The target was a RING-type zinc finger from Corchorus olitorius: MSDQQENNNNNEAEEFDMADALVMPAPDAKAEADRIRTMVSELPTAPSDDICSICHDDIEQGKQLSCNHVFHQNCIANALIQSGRECPLSRASV

The starting binder was an antibody Fv, with VH and VL each numbered sequentially: VH: QVQLQQSGPELVRPGASVKISCKASGYNSKSRLFNWVKQRPGQGLEWIGWIIPSSGTIKYNEKFKGKATLTVDKSSSTAFMQLSSLTSEDSAVYFCATRDSSSEEYWGQGTTVTVSS VL: DIVMTQAAFSNPVTLGTSASISCRSSKSLLDFFGNSLLYWYLQRPGQSPQLLIYRVFERASGVPDRFSGSGSGTDFALRISRVEAEDVGVYYCGQGSVGTVTFGTGTKLELK

Modelled complex:
């Protein structure tokens, strides 16, 4: 297992560019996941009378993206980690 | 109890379009999100997309972009799906479903579309 | 894309005994808090699908307690204790982790 193991301290140019679906993320991918969770925790909290488009339950108080869509904190964090740093609805960069 | 009533069966020619309706009614209906699902004879379930009536937000399965168009009429609590450029591969039963909460989900009776020359 | 895989048939079961139906996801559905948006549906012959289980473990409203879900990550199962004739049909797992929906391939439960 040599060629795809370009992890010479895990900093090579083949960047983690979104929700890489490997069974276990490389160390850089885990750090990116932690950065995403932190960024989401720091987003504005906003009320919403809508459902979360990810889990389909009432939001009440959620995290608002720059595109103004509101999600549960855990739902949006997980979606960004798995699928990349775009709003699931607008595709705007997060 | 929430009820979803779908429009009746359609027999159509290849190349035509069809529009299926799904009307939500009943005690305490919220109809906050409508899913659409395809099932070909003897086959499994295939998700087409959903629409949120309050915002008009839509998400499609990539396979159905250009094939299906979802709309909603909030005043009548009716969701619609139009299927365009029909082929024999579009012959299926089409379901709508809505959820009032995580634990309460309601399905329409299905609409059979038959594409026949 | 997330692919949900099921065997096409379960082992035939005798009324009153237990059955188990498996579902495997091509990617882990586990979120940071240990939760997963994993659903189970039953489609009885000639009927629309019916939600049985949501969030891996939780029974939908009106679903008998003889239905229970289990699993984590990529491997999930639906257990049916004391199988009844009305439980005959096709069982689908489904996932909603990223705002899209993927159904499993379906498992037919048959009586001996």
């Amino acid at each position: 297992m040599s060629d795809q193991q370009e992890n010479n301290n895990n900093n090579e140019a083949e960047e983690f560019d979104m929700a890489d679906a490997l069974v276990m993320p490389a160390p850089d991918a885990k750090a990116e996941a932690d950065r995403i969770r932190t960024m989401v925790s720091e987003l504005p909290t906003a009320p919403s009378d809508d459902i979360c488009s990810i889990c389909h339950d009432d939001i009440e108080q959620g995290k608002q993206l720059s595109c103004n869509h509101v999600f549960h904190q855990n739902c949006i964090a997980n979606a960004l980690i798995q699928s990349g740093r775009e709003c699931p609805l607008s595709r705007a960069s997060v | 109890q929430v009820q979803l009533q779908q429009s009746g069966p359609e027999l159509v020619r290849p190349g035509a379009s069809v529009k299926i309706s799904c009307k939500a009614s009943g005690y305490n209906s919220k109809s906050r999100l409508f899913n659409w699902v395809k099932q070909r004879p003897g086959q499994g379930l295939e998700w087409i997309g959903w629409i949120i009536p309050s915002s008009g937000t839509i998400k499609y399965n990539e396979k159905f972009k250009g094939k299906a168009t979802l709309t909603v009429d909030k005043s009548s609590s009716t969701a619609f799906m139009q299927l365009s450029s029909l082929t024999s591969e579009d012959s299926a039963v089409y379901f709508c479903a809505t959820r009032d909460s995580s634990s309460e989900e309601y399905w329409g009776q299905g609409t059979t579309v038959t594409v026949s020359s | 894309d997330i692919v949900m895989t099921q065997a096409a048939f379960s082992n035939p079961v005798t009324l009153g005994t237990s059955a188990s139906i498996s579902c495997r996801s091509s990617k882990s559905l586990l979120d940071f808090f240990g939760n997963s948006l994993l659903y189970w549906y039953l489609q009885r012959p000639g009927q629309s699908p019916q939600l049985l289980i949501y969030r891996v473990f939780e029974r939908a409203s009106g679903v008998p307690d003889r239905f229970s879900g289990s699993g984590s990550g990529t491997d999930f199962a639906l257990r049916i204790s004391r199988v009844e004739a009305e439980d005959v049909g096709v069982y689908y797992c489904g996932q909603g982790s990223v705002g899209t929906v993927t159904f499993g391939t379906g498992t037919k439960l048959e009586l001996k």

The site combined an acidic target loop, Asp49 to Asp58, with a helical surface bearing Arg37, Asn74, Asn78 and Gln82, and a second loop around Pro88 and Leu89. VH lay against the loops, while VL covered the helical surface and part of the acidic loop. All structures and outcomes here came from computation, not from an assay. Each trial was built on and compared with the baseline, the best design up to that point.

## Trial 1: VH 99 and VL 97

With VH Arg99Lys/VL Ser97Thr in place, the binder was predicted to outbind the starting design, and it became the baseline. In CDR-H3, lysine preserved arginine's hydrogen bond and packing with target His56. In CDR-L3, serine had only grazed target Ile54 and Asn78, whereas threonine rested against Gln82. VH Ser102 also gained a hydrogen bond to the backbone of target Cys55. Either mutation could have supplied the benefit.

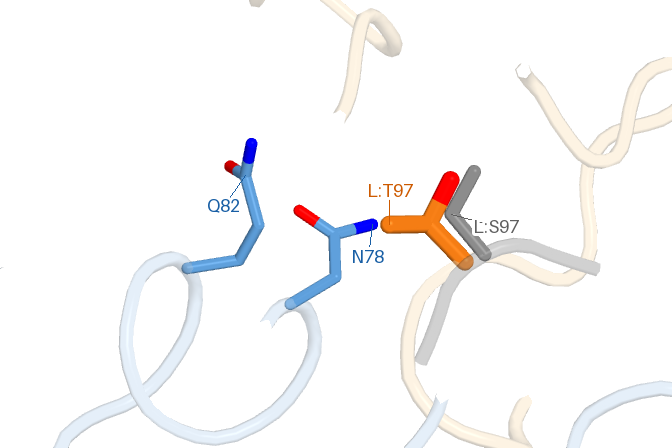
VL Ser97Thr is shown with the old side chain in gray, the new one in orange, and target Asn78 and Gln82 in blue. In every panel, a dashed line is a polar contact in that particular model; the discussion ignores those that don't recur across predictions.

## Trial 2: VL 29 and 99

For predicted binding, VL Leu29Met/Gly99Arg was very harmful. VL Leu29 had lightly touched target Asn78, and VL Gly99 had brushed target Ser53 and Ile54. The variant could not be placed reliably on the target. Arginine may have lacked room where glycine had fitted, although the methionine could also have contributed.

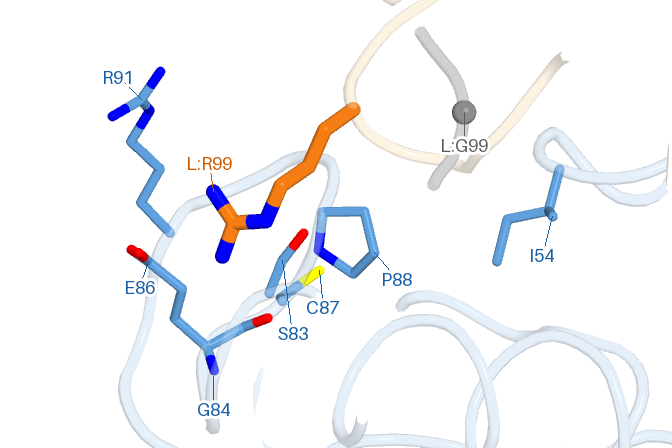
VL Gly99Arg is laid onto the baseline pose, near target Ile54, Ser83, Pro88 and Arg91.

## Trial 3: VL 31 and 96

The VL Asp31Glu/Gly96Asp variant's computed affinity sank far below the baseline. VL Asp31 had hydrogen-bonded to target Asn74 and packed against Asn78, while VL Gly96 lay just within reach of target Ile54. No dependable pose emerged. Plausibly, the longer acid misplaced its carboxylate, or the new aspartate carried an unpaired charge into hydrophobic surroundings.

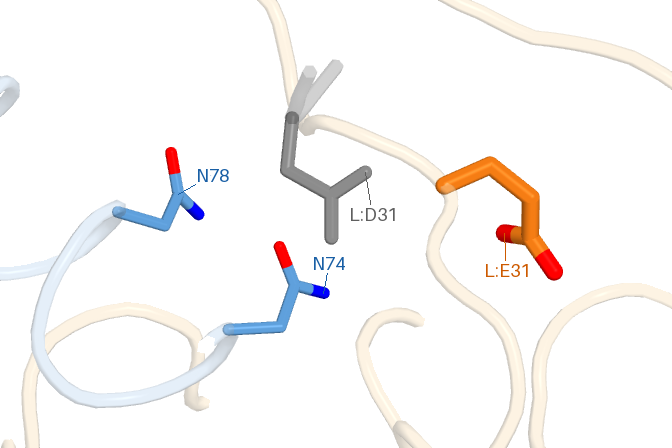
VL Asp31Glu is overlaid on the baseline pose, beside target Asn74 and Asn78.

## Trial 4: VH 33 and VL 39

VH Leu33Arg/VL Tyr39Arg produced much looser modelled binding than the baseline. The leucine had packed against target Ile51 and His56, and the tyrosine had skimmed target Cys55. The variant's placement was uncertain. Although this loop was acidic overall, these positions faced its uncharged residues, which probably offered little compensation for burying arginine.

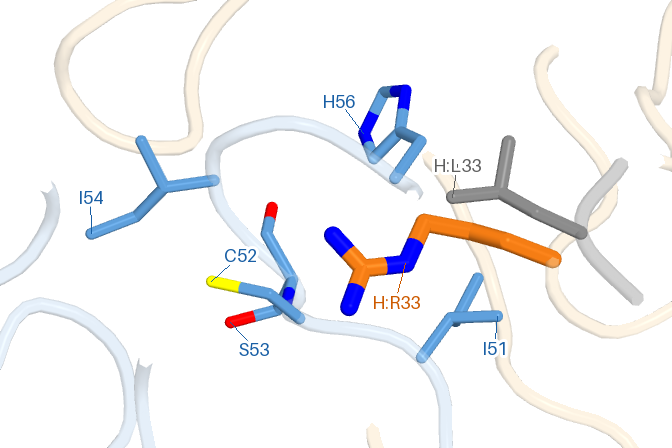
VH Leu33Arg is superimposed on the baseline pose, with target Ile51 to Ile54 and His56.

## Trial 5: VH 32

With VH Arg32Leu in place, the binder was predicted to underperform the baseline. This CDR-H1 arginine had engaged the target through a salt bridge to Asp58, a hydrogen bond to the Asp49 backbone and packing against Ile51. The new contacts could not be established, but a leucine side chain can supply neither polar interaction, which likely explained the loss.

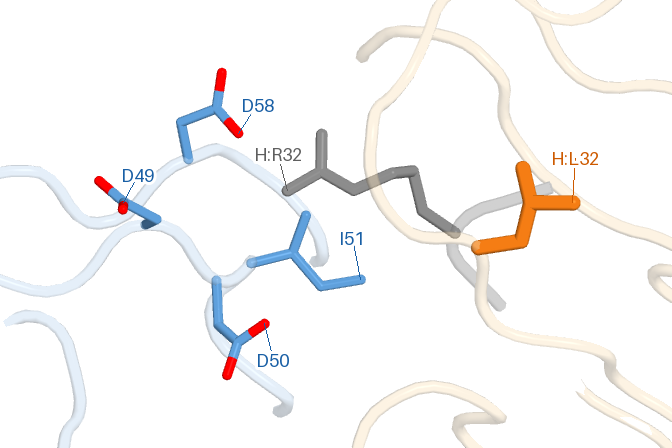
VH Arg32Leu is laid onto the baseline pose, among target Asp49, Asp50, Ile51 and Asp58.

## Trial 6: VH 56 and VL 33

For predicted binding, VH Gly56Asp/VL Phe33Asp was beneficial, and both mutations were carried forward. In CDR-L1, phenylalanine had leaned on target Asn74, whereas aspartate hydrogen-bonded to it, a natural pairing for an amide. VH position 56 made no consistent target contact before or after. The new bond was thus the more visible explanation, though neither mutation was tested alone.

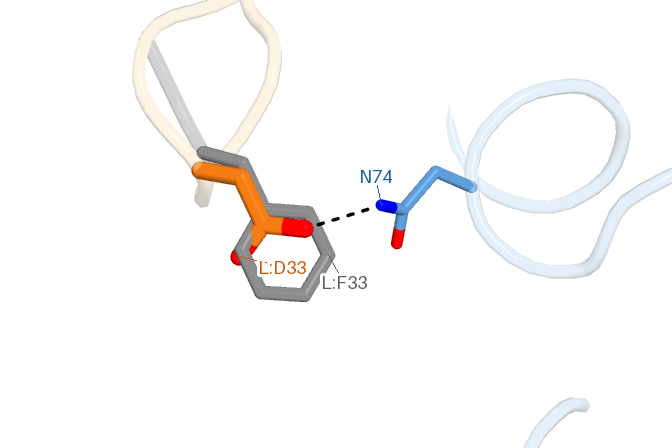
VL Phe33Asp is shown beside target Asn74.

## Trial 7: VH 32 and VL 31

The expected affinity of VH Arg32Leu/VL Asp31Leu fell far below the baseline. VH Arg32 had held target Asp49, Ile51 and Asp58, and VL Asp31 by now both hydrogen-bonded to and packed against target Asn78. No trustworthy pose was found. The drop exceeded that for VH Arg32Leu alone, suggesting a further cost from removing the aspartate, although the baseline had changed in between.

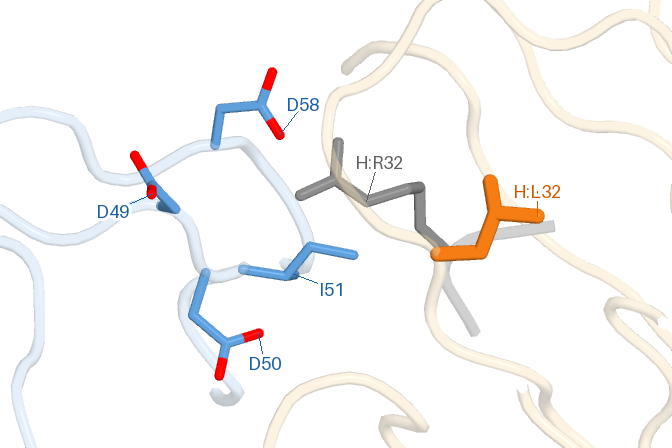
VH Arg32Leu is shown with target Asp49, Asp50, Ile51 and Asp58.

## Trial 8: VH 33 and 52

VH Leu33Thr/Ile52Leu gave looser computed binding than the baseline. Threonine kept the packing against target His56 and added a hydrogen bond to it, but lost Ile51. VH Leu52 retained target Ile51 but lost Ser53. Hydrogen bonds from VH Arg32, Lys99 and Ser102 to the same loop also vanished, suggesting that small changes of shape had disturbed the wider fit.

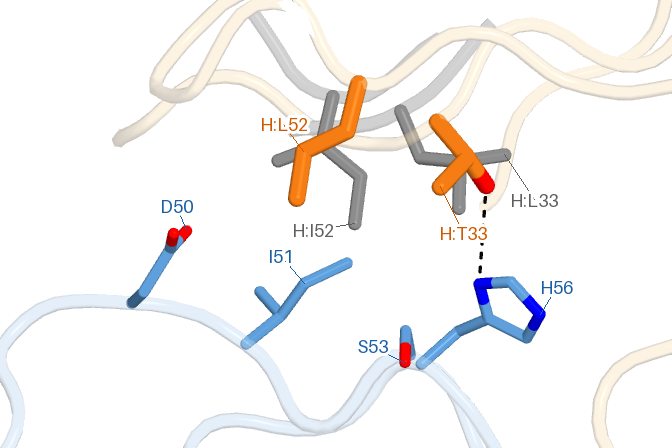
VH Leu33Thr/Ile52Leu is shown against target Asp50, Ile51, Ser53 and His56.

## Trial 9: VH 54 and VL 98

With VH Ser54Asn/VL Val98Gln in place, the binder was predicted to fall short of the baseline. Asparagine kept serine's hydrogen bond to target Asp50 and added packing there. Glutamine exchanged valine's packing against target Gln82 for a hydrogen bond to Ser83. These contacts did not readily explain the decline, though stripping water from the amides may have cost more than their bonds repaid.

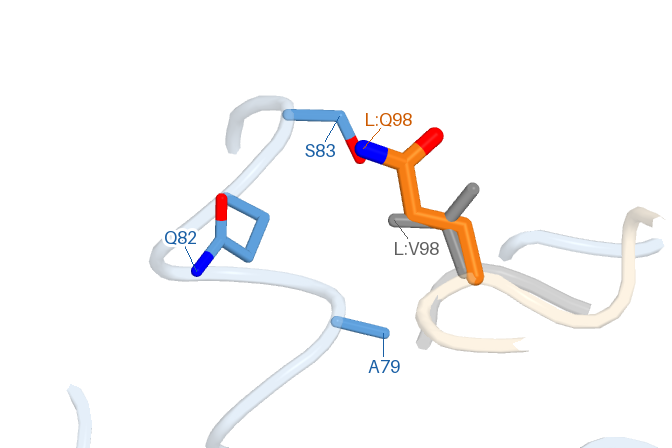
VL Val98Gln is shown near target Ala79, Gln82 and Ser83.

## Trial 10: VL 30 and 32

For modelled binding, VL Leu30Thr/Phe32Tyr was beneficial, and the pair entered the baseline. Threonine, like leucine, only grazed target Asn78, and tyrosine kept the ring's contact with target Arg37. VL Lys27 gained a hydrogen bond to the target Gln82 backbone, VL Val98 shifted from target Gln82 to Ser83, and VH Ser102 lost its bond to target Cys55. The gain may have reflected this resettling more than any direct contact.

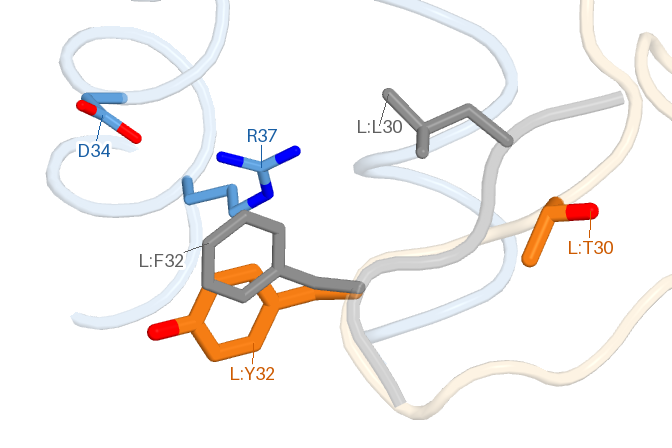
VL Leu30Thr/Phe32Tyr is shown with target Asp34 and Arg37.

## Trial 11: VL 55 and 98

The VL Arg55Ile/Val98Pro variant's predicted affinity dropped far below the baseline. In CDR-L2, arginine had formed a salt bridge with target Asp57, which isoleucine could not replace. Proline may also have distorted CDR-L3, where valine had met target Ser83. Without a reliable pose, both explanations remained conjectural.

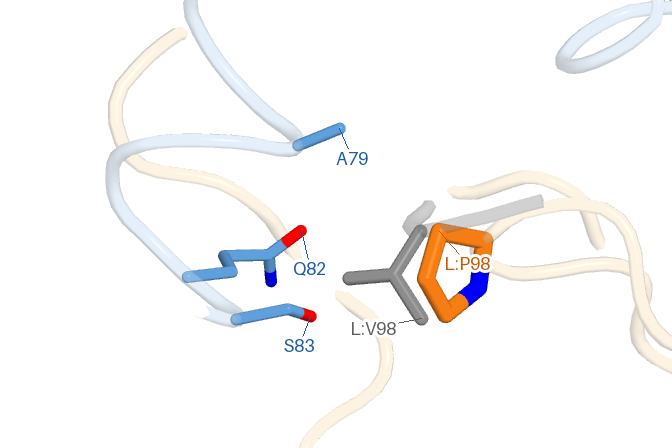
VL Val98Pro is shown beside target Ala79, Gln82 and Ser83.

## Trial 12: VH 52 and VL 32

VH Ile52Val/VL Tyr32Phe produced much looser computed binding than the baseline. Valine still touched target Ile51 but, like leucine before it, lost Ser53. The restored phenylalanine lay against target Arg37 as tyrosine had. Isoleucine's shape or tyrosine's hydroxyl may have mattered, but the contacts scarcely accounted for so large a loss.

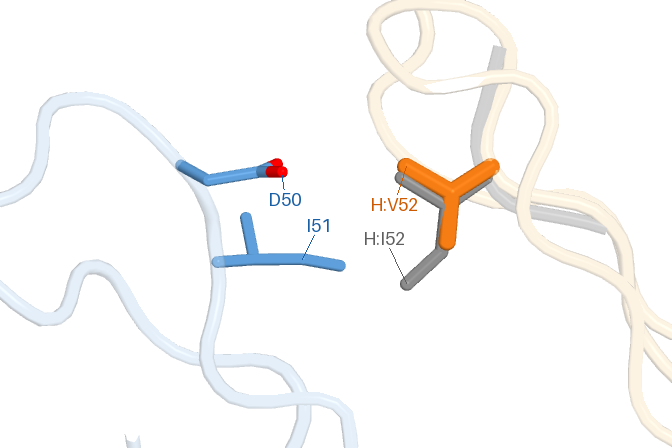
VH Ile52Val is shown near target Asp50 and Ile51, with the old binder laid onto the new pose.

## Trial 13: VH 54

With VH Ser54Arg in place, the binder was predicted to outbind the baseline, and the mutation was kept. Serine in CDR-H2 had hydrogen-bonded to target Asp50. Arginine instead packed against that residue and formed a salt bridge with Asp49. The gain belonged to this mutation alone, probably because a long, positive side chain complemented the adjacent acids.

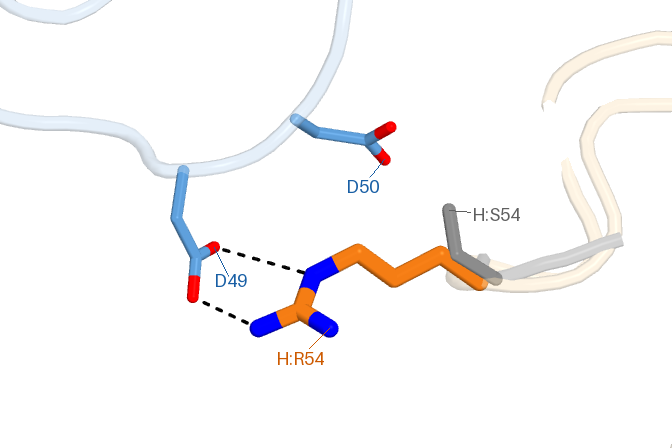
VH Ser54Arg is shown with target Asp49 and Asp50.

## Trial 14: VL 37 and 98

For predicted binding, VL Leu37Phe/Val98Phe was very harmful. VL position 37 still packed against target Ile54 and Cys55, while VL position 98 kept target Ala79 and traded Ser83 for Gln82. Across the interface, VH Ile52 lost target Ile51, and VH Lys59 and Lys99 lost their hydrogen bonds to the target's Pro88 backbone and His56, respectively. One or both rings may have wedged the partners out of alignment.

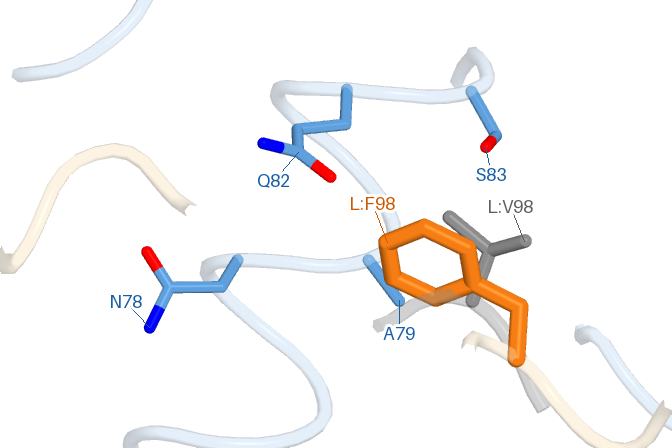
VL Val98Phe is shown among target Asn78, Ala79, Gln82 and Ser83.

## Trial 15: VH 32 and VL 98

The modelled affinity of VH Arg32Tyr/VL Val98Phe sank far below the baseline. Arginine had contacted target Ile51 and Asp58, and valine had fitted against target Ala79 and Ser83. The variant found no convincing pose. Tyrosine could not preserve the salt bridge to Asp58, and phenylalanine may have crowded the helix.

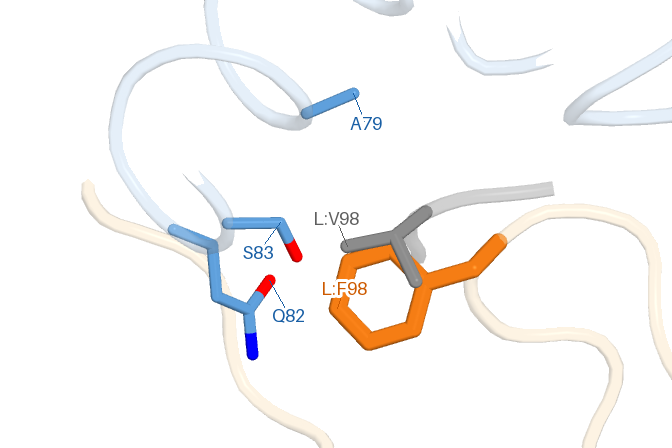
VL Val98Phe is shown with target Ala79, Gln82 and Ser83.

## The resulting design

The best design, from trial 13, carried VH Ser54Arg/Gly56Asp/Arg99Lys and VL Leu30Thr/Phe32Tyr/Phe33Asp/Ser97Thr. Its interface was modelled with confidence, and its predicted binding was far better than at the start.

Its sequence was: VH: QVQLQQSGPELVRPGASVKISCKASGYNSKSRLFNWVKQRPGQGLEWIGWIIPRSDTIKYNEKFKGKATLTVDKSSSTAFMQLSSLTSEDSAVYFCATKDSSSEEYWGQGTTVTVSS VL: DIVMTQAAFSNPVTLGTSASISCRSSKSLTDYDGNSLLYWYLQRPGQSPQLLIYRVFERASGVPDRFSGSGSGTDFALRISRVEAEDVGVYYCGQGTVGTVTFGTGTKLELK

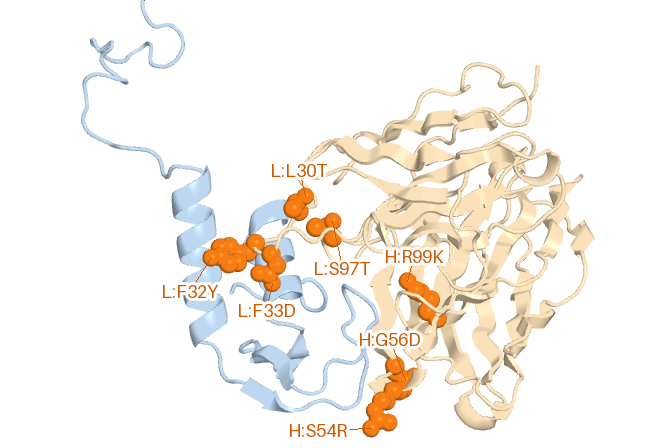
The whole complex is shown with the target in pale blue, the binder in pale orange and the mutated side chains as orange spheres.

The predictions favored positive side chains facing the acids of the target loop: VH Arg54 at Asp49, VH Arg32 at Asp58 and VL Arg55 at Asp57, the first two supported by single mutations. The loop's uncharged residues were best served by aliphatic packing from VH Leu33, VH Ile52 and VL Leu37, with VH Lys99 bonding to target His56. On the helical surface, they favored short acids at VL 31 and 33 against target Asn78 and Asn74, tyrosine at VL 32 against target Arg37, and a compact valine at VL 98.

They disfavored removing the salt bridges and, on the less certain evidence of paired mutations, reshaping the aliphatic contacts, enlarging VL Val98, or putting charge at VH 33 or VL 39, 96 and 99.